The binder covers a mostly polar, mixed-charge patch of its target, formed by strands, the loops beside them and one face of a helix. Basic and acidic side chains sit close together there, with small strand residues between them and a few greasier spots on the helix and the adjoining loop. The target is a GNAT family acetyltransferase from an Oscillospiraceae bacterium, possibly a single domain of it; enzymes of this family move acetyl groups from acetyl-CoA to amines. The binder is a minibinder of 70 residues.

All structures and all binding outcomes described here were computed; none was measured, and none should be taken as an experimental result.

Target sequence: MIKLPRFDYMCQKNAFSGSIGDFRYKFFPNEEFNAFIAAVYKDNCYEVEKEAGRIIEEKFSYDEAGIIEAEKWIMEQYDV

Starting binder sequence: SLSLKEQVYILYITAKILLSEAKSNEQVKKYFGKQEPVYKKIMKGKASEKEMIKMKDFSLEVLDIIENSQ

This is the structural model for those sequences.
Amino acid sequence: MIKLPRFDYMCQKNAFSGSIGDFRYKFFPNEEFNAFIAAVYKDNCYEVEKEAGRIIEEKFSYDEAGIIEAEKWIMEQYDV
Amino acid sequence: SLSLKEQVYILYITAKILLSEAKSNEQVKKYFGKQEPVYKKIMKGKASEKEMIKMKDFSLEVLDIIENSQ
Repeated sequence: MIKLPRFDYMCQKNAFSGSIGDFRYKFFPNEEFNAFIAAVYKDNCYEVEKEAGRIIEEKFSYDEAGIIEAEKWIMEQYDV
Repeated sequence: SLSLKEQVYILYITAKILLSEAKSNEQVKKYFGKQEPVYKKIMKGKASEKEMIKMKDFSLEVLDIIENSQ
């Protein structure tokens, strides 16, 4: 199970990324700072994979519950 | 504590050096090279806070990729 930073860190406009082997994820606030976005991809950085259209993204609540749901969702994507 | 510009400087330059020494990561290297004009804009004090945050986040991700790919 991956662990994302707590809301105290994430509310400061920080992004967070990590990997499990070739599987990569990024978790960051949207531009309005009212939701979090989680993205999953492989091998390369977010920007490269986004330009290639190989990213899967999902939106989560802008609070601690959203962070917990994003952890579960990222792990579900990894297990597929 | 470091300003956002100082954070970008340290992270971007560290990522640049380590990426140049990496044996792989060719797509990341190519994309990274395209960011040099944006980095220079930041260092000249001409970038927005949003642009600086994006460069900081990008540089951190590149460092994470290098650390995990050896």

In the starting model, binder helices 2 and 3 made the contacts. On helix 2, Gln27, Val28 and Tyr31 lay against target Asn44, Glu47 and Val48. On helix 3, Lys50 paired with target Glu31, Ile53 packed on Lys13, Lys56 hydrogen-bonded to Asn14, and Asp57 packed on Ala15. Further along, Glu61 reached target Arg24, Tyr41 and Tyr46, Asp64 formed a salt bridge with Arg24, Ile65 packed on Arg24 and Cys45, and Asn68 hydrogen-bonded to Ser19. Each round below changed the current lead, beginning with this design.

Round 1 tested D64Y, and binding to the target was predicted to be impaired. Asp64 on helix 3 had paired with target Arg24. Tyr64 packed on Gly18, Ser19 and Arg24 instead, and hydrogen-bonded to the backbone of Ser19, while binder Lys56 and Asn68 lost their hydrogen bonds. The large ring may have been too bulky for this spot. The starting design stayed the lead.

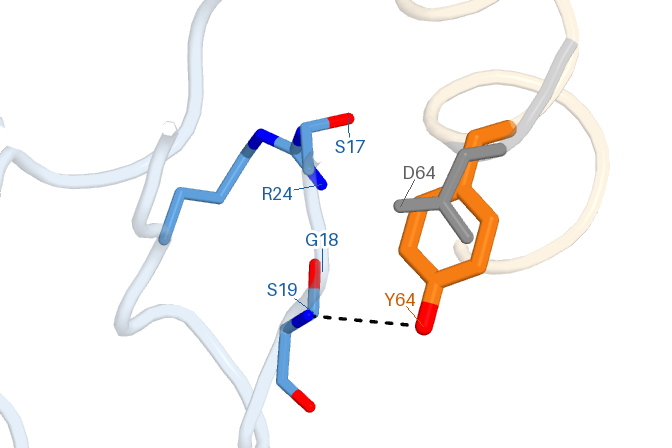
Close-up of D64Y, with the old side chain in gray, the new one in orange and target residues Ser17, Gly18, Ser19 and Arg24 in blue. Each close-up shows one of several predicted models, with close polar atoms joined by dashes; some don't hold up in repeat predictions, and the text doesn't count them.

Round 2 tested D64G. Relative to the current lead, the variant was predicted to bind about the same. Glycine has no side chain, so the salt bridge with target Arg24 disappeared and nothing steady replaced it. That the prediction barely moved suggests that this salt bridge contributed little overall. The lead was unchanged.

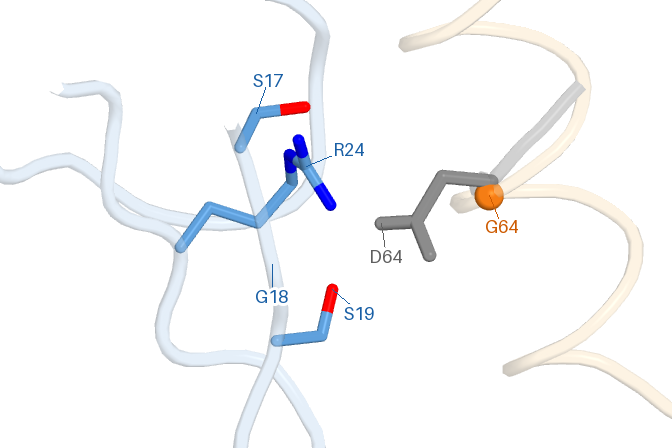
Close-up of D64G beside target residues Ser17, Gly18, Ser19 and Arg24.

Round 3 tested Q27H, which in this model appeared to leave the binder worse at binding the target. Gln27, on helix 2, had packed on target Asn44 and Val48; His27 kept only marginal contact with either. The weaker packing probably accounts for the loss. The change was not kept.

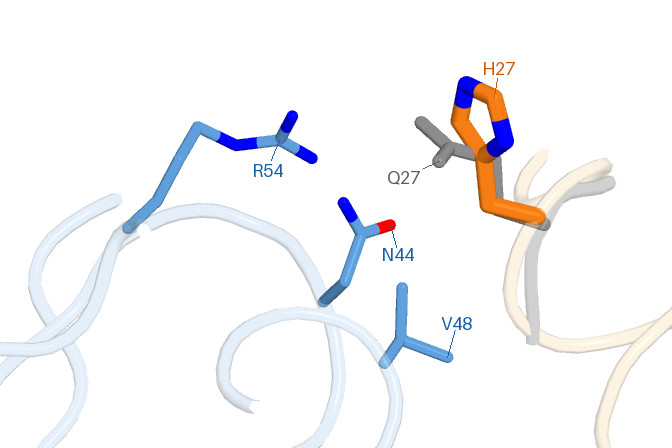
Close-up of Q27H near target residues Asn44, Val48 and Arg54.

Round 4 tested Y31F, and the modelled result was that binding held steady. Residue 31, on helix 2, packed on target Glu47 and Val48 both before and after. Phenylalanine lacks the tyrosine hydroxyl, but in this pose that hydroxyl had made no listed hydrogen bond, so little was there to lose. The lead remained the starting design.

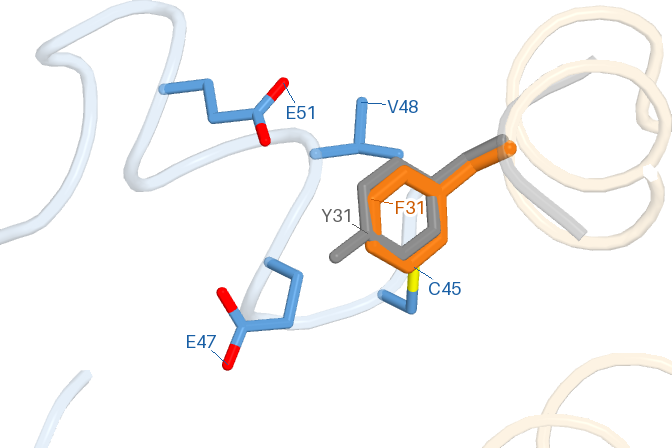
Close-up of Y31F against target residues Cys45, Glu47, Val48 and Glu51.

Round 5 combined Q27K with F58Y. When the pair was modelled, the complex with the target was predicted to be destabilized. Lys27 made only slight contact with target Asn44, where Gln27 had packed on Asn44 and Val48, and neighboring Val28 lost its packing on Asn44. On helix 3, Tyr58 packed on Cys45 more firmly than Phe58 had. The weakened contact around Asn44 may explain the result, but the round could not separate the two changes. Neither was retained.

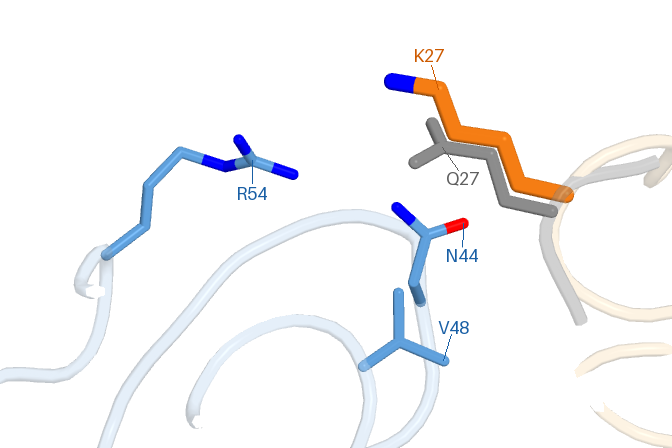
Close-up of Q27K near target residues Asn44, Val48 and Arg54.

Round 6 combined N25P with K50R, and binding to the target was predicted to be improved. Asn25, on helix 2, had no steady target contact, and Pro25 only grazed Asp43 and Asn44. On helix 3, Arg50 kept the salt bridge that Lys50 had made with target Glu31, and binder Lys54 now paired with Glu31 as well. More positive charge around this acidic residue may have helped, though the credit cannot be divided between the changes. Both were carried forward in the new lead.

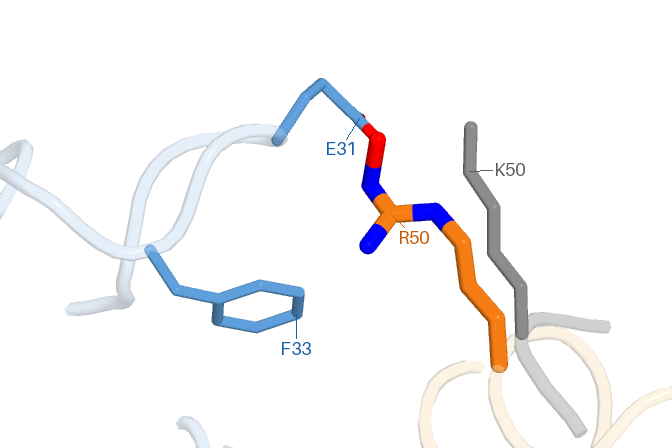
Close-up of K50R beside target residues Glu31 and Phe33.

Round 7 tested E49W, and relative to the current lead the variant was predicted to bind far worse. Glu49, on helix 3, had made no steady contact. Trp49 brushed target Gln12 and Lys13, while binder Ile53 lost its packing on Lys13, Lys56 its hydrogen bond to Asn14, and Glu61 its packing on Ser17. The bulky side chain probably disturbed its neighbors more than it contributed. The lead was unchanged.

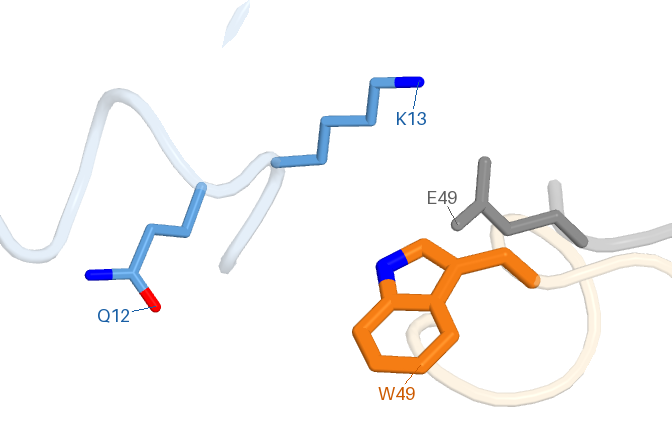
Close-up of E49W near target residues Gln12 and Lys13.

Round 8 tested I65T, which in this model appeared to leave the binder much worse at binding the target. Ile65, on helix 3, had packed on target Arg24 and Cys45. With Thr65 the model settled on no reliable placement, so its contacts cannot be read. Threonine is smaller and more polar, and probably filled this site poorly. Ile65 was kept.

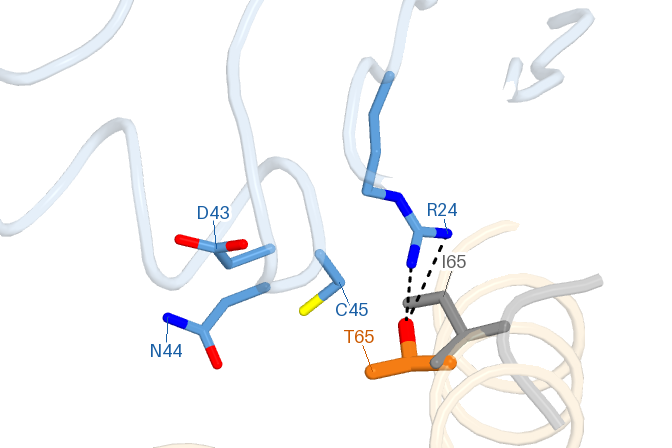
Close-up of I65T at target residues Arg24, Asp43, Asn44 and Cys45.

Round 9 tested D64L, and the modelled result was that binding improved. Asp64 had paired with target Arg24; Leu64 packed on Ser17 instead. Binder Glu61 lost its contacts with Arg24, and Asn68 its hydrogen bond to Ser19. The listed contacts therefore do not fully explain the gain, although a mid-sized hydrophobic side chain may simply suit this spot. D64L joined N25P and K50R in the lead.

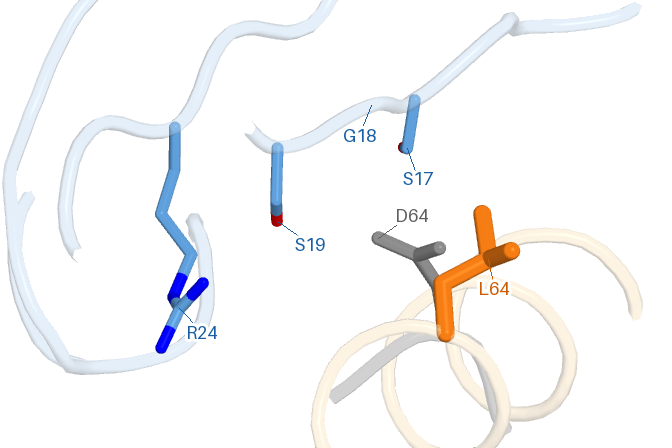
Close-up of D64L beside target residues Ser17, Gly18, Ser19 and Arg24.

Round 10 tested Q27K, this time alone. When it was modelled, the complex with the target was predicted to be stabilized. Gln27 had packed on target Asn44 and Val48; Lys27 hydrogen-bonded to Asn44. Tyr31 also gained a hydrogen bond to Asn44, and Lys30 packed on Val48, while Val28 lost its packing on Asn44 and Lys56 its hydrogen bond to Asn14. The new polar contacts at Asn44 probably outweighed those losses. Q27K was carried forward.

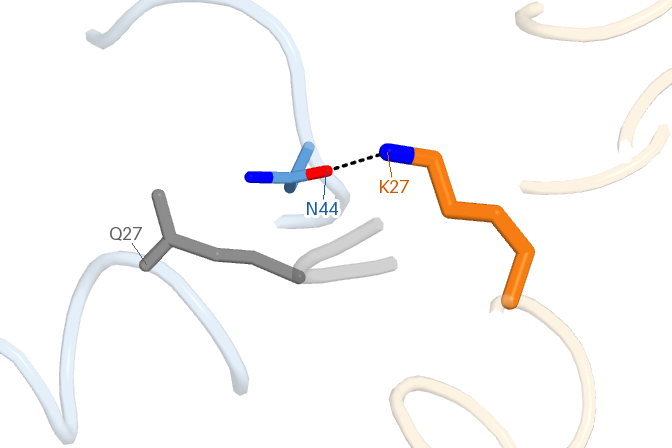
Close-up of Q27K at target residue Asn44, with the old binder laid onto the new pose.

Round 11 combined F58S with E61N, and binding to the target was predicted to be severely impaired. Phe58 had lain only lightly against target Cys45. Glu61 had packed on Ser17, Cys45 and Tyr46, and hydrogen-bonded to Tyr41 and to the backbone of Tyr46. The variant gave no dependable pose. Loss of the longer, charged Glu61 side chain is a plausible cause, but F58S cannot be excluded. The lead stayed as it was.

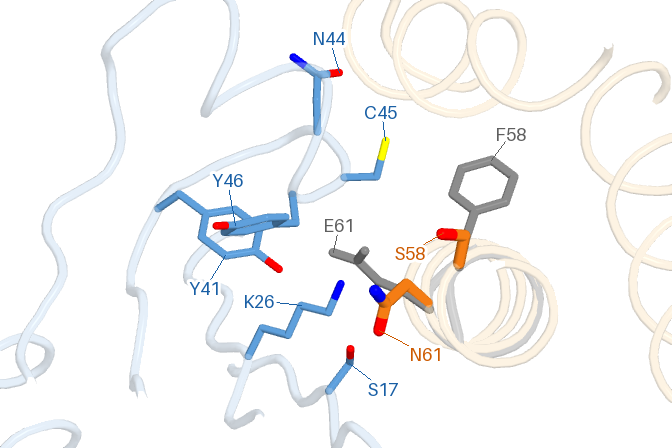
Close-up of E61N and F58S, laid onto the earlier pose, with target residues Ser17, Lys26, Tyr41, Asn44, Cys45 and Tyr46.

Round 12 tested N68T, and relative to the current lead the variant was predicted to bind worse. Asn68, near the end of helix 3, had packed on target Ser19; Thr68 hydrogen-bonded to Arg24 instead. On helix 2, Lys27 and Tyr31 lost their hydrogen bonds to Asn44, and Lys27 came close to the like-charged Arg54. Those losses probably outweighed the new bond. Asn68 was kept.

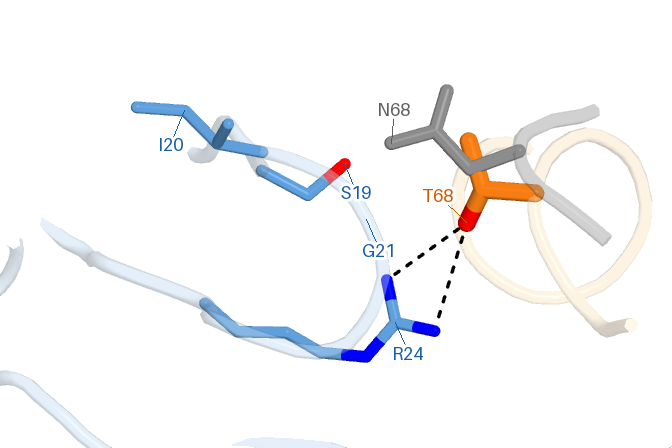
Close-up of N68T near target residues Ser19, Ile20, Gly21 and Arg24.

Round 13 combined Q35E with I53E, and in this model the pair appeared to leave the binder much worse at binding the target. Gln35 had lightly touched target Glu47, and Ile53 had lightly touched Lys13 and Asn14. Neither new glutamate held a steady contact, the whole pose shifted, and the hydrogen bonds from Lys27 and Tyr31 to Asn44 were lost. A negative charge placed near Glu47 may have been unfavorable, but the two effects cannot be separated. Neither change was adopted.

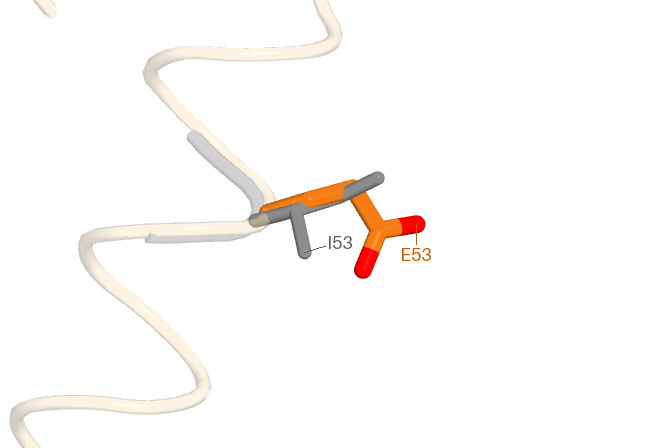
Close-up of I53E, with the old binder laid onto the new pose and no target residue near enough to be drawn.

Round 14 tested Y31N, and the modelled result was that binding deteriorated sharply. In the current lead, Tyr31 hydrogen-bonded to target Asn44 and packed on Asn44, Cys45 and Val48. Asn31 left the model without a trustworthy pose. Asparagine is polar but has no aromatic ring, so most of the packing was probably lost. Tyr31 stayed.

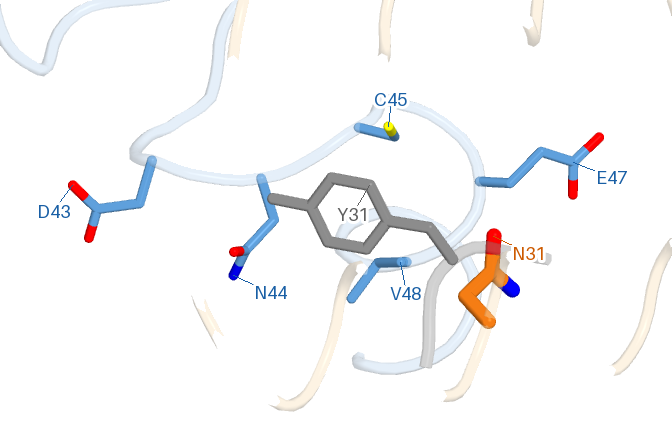
Close-up of Y31N at target residues Asp43, Asn44, Cys45, Glu47 and Val48.

Round 15 tested K34V. When it was modelled, the complex with the target was predicted to be destabilized. Lys34, on helix 2, had formed a salt bridge with target Glu51; Val34 made no steady contact. The hydrogen bonds from Lys27 and Tyr31 to Asn44 were lost too. An uncharged side chain cannot pair with Glu51, which probably explains at least part of the result. The lead kept Lys34.

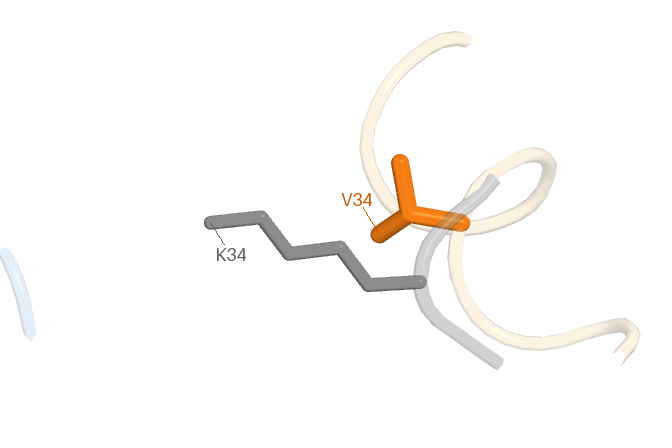
Close-up of K34V, with the old binder laid onto the new pose and no target residue near enough to be drawn.

Round 16 tested I65W, and binding to the target was predicted to be severely impaired. Ile65 had packed on target Arg24 and Cys45, and no reliable pose emerged for Trp65. Tryptophan is hydrophobic but much larger, so it was probably too big for the space that isoleucine occupied. Ile65 was retained.

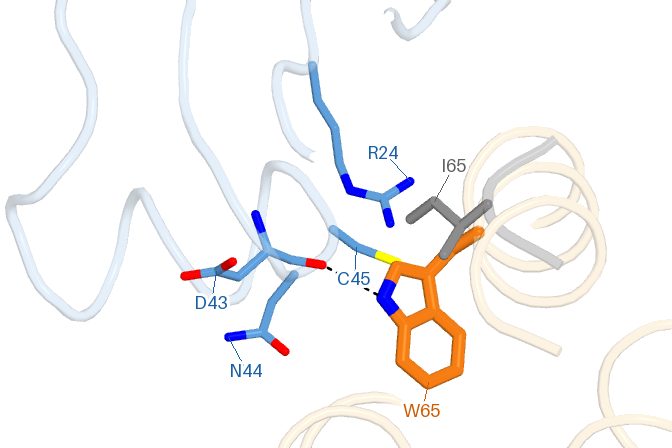
Close-up of I65W at target residues Arg24, Asp43, Asn44 and Cys45.

Round 17 tested Y31F again, now on the current lead, and relative to that lead the variant was predicted to bind worse. Tyr31 had hydrogen-bonded to target Asn44 and packed on Asn44, Cys45 and Val48. Phe31 packed on Glu47 and Val48 only. Unlike in round 4, the hydroxyl now had a hydrogen bond to lose, which probably explains the different outcome. The lead was unchanged.

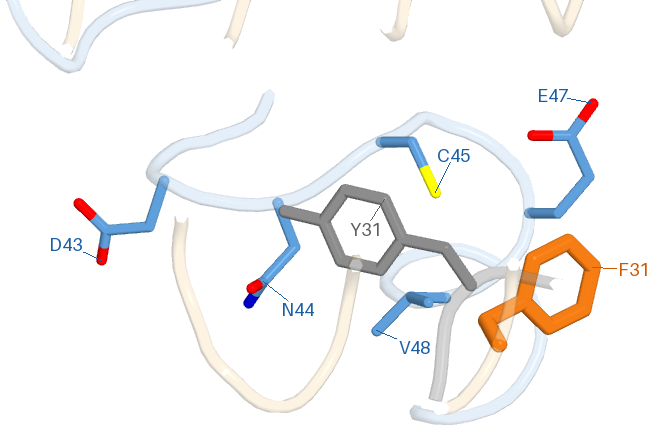
Close-up of Y31F, modelled on the later lead, with target residues Asp43, Asn44, Cys45, Glu47 and Val48.

Round 18 combined D57V with E61W, and in this model the pair appeared to leave the binder much worse at binding the target. Asp57 had packed on target Ala15 and hydrogen-bonded to its backbone, while Glu61 had held Tyr41 and the backbone of Tyr46. The variant gave no dependable pose. Both replacements removed charged, hydrogen-bonding side chains, a likely cause, but their shares are unknown. Neither was kept.

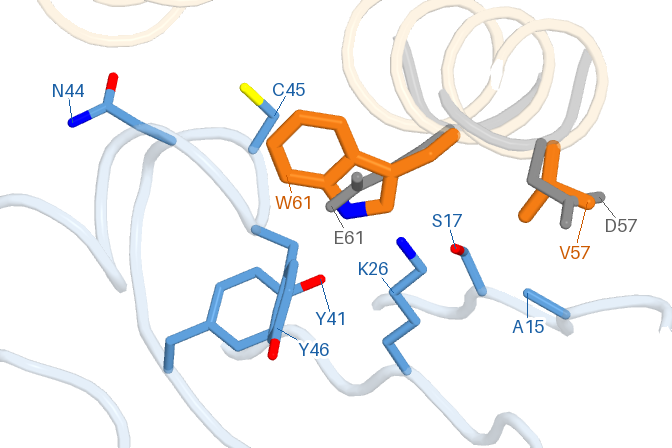
Close-up of E61W and D57V, laid onto the earlier pose, with target residues Ala15, Ser17, Lys26, Tyr41, Asn44, Cys45 and Tyr46.

The best design overall was therefore the lead from round 10, which carried N25P, Q27K, K50R and D64L. It was predicted to bind far better than the starting design, and its modelled interface was confident.

Final binder sequence: SLSLKEQVYILYITAKILLSEAKSPEKVKKYFGKQEPVYKKIMKGKASEREMIKMKDFSLEVLLIIENSQ

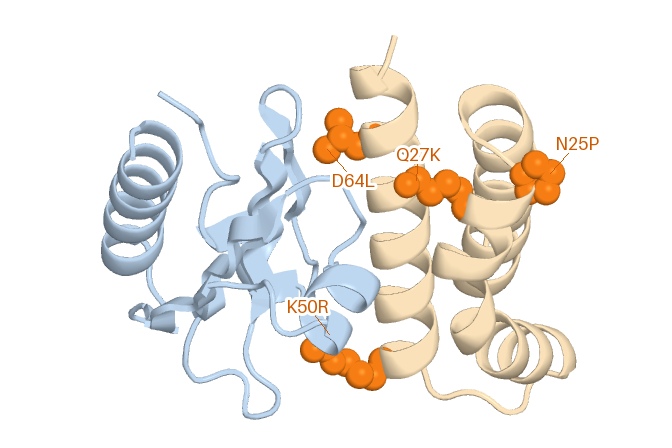
The whole final complex, with the target in pale blue, the binder in pale orange and the side chains that differ from the start as orange spheres.

Taken together, the predictions favor a binder that answers this target's charges and fills its small greasy sites with side chains of the right size. On helix 2, they favor Tyr31, whose ring packs near target Cys45 and Val48 and whose hydroxyl matters once it bonds to Asn44. Lys27 was favored in the later lead, where it also bonded to Asn44, but not in the earlier pairing with F58Y. Lys34 suits target Glu51, and valine there did not. On helix 3, a positive residue at position 50 suits Glu31; arginine was part of an improvement shared with N25P, so its own effect is unproven.

Position 65 favors isoleucine, since both a smaller polar residue and a much larger aromatic one were predicted to be far worse. Position 64 tolerated the loss of its charge and favored leucine, but not tyrosine. Asn68 was preferred to threonine. Asp57 and Glu61 appear worth keeping for their hydrogen bonds to the target, although they were changed only in combinations. The same doubt applies to replacing Ile53 with glutamate. What the predictions advise against is tryptophan at position 49, oversized side chains at positions 64 and 65, and changes that cost the contacts with Asn44.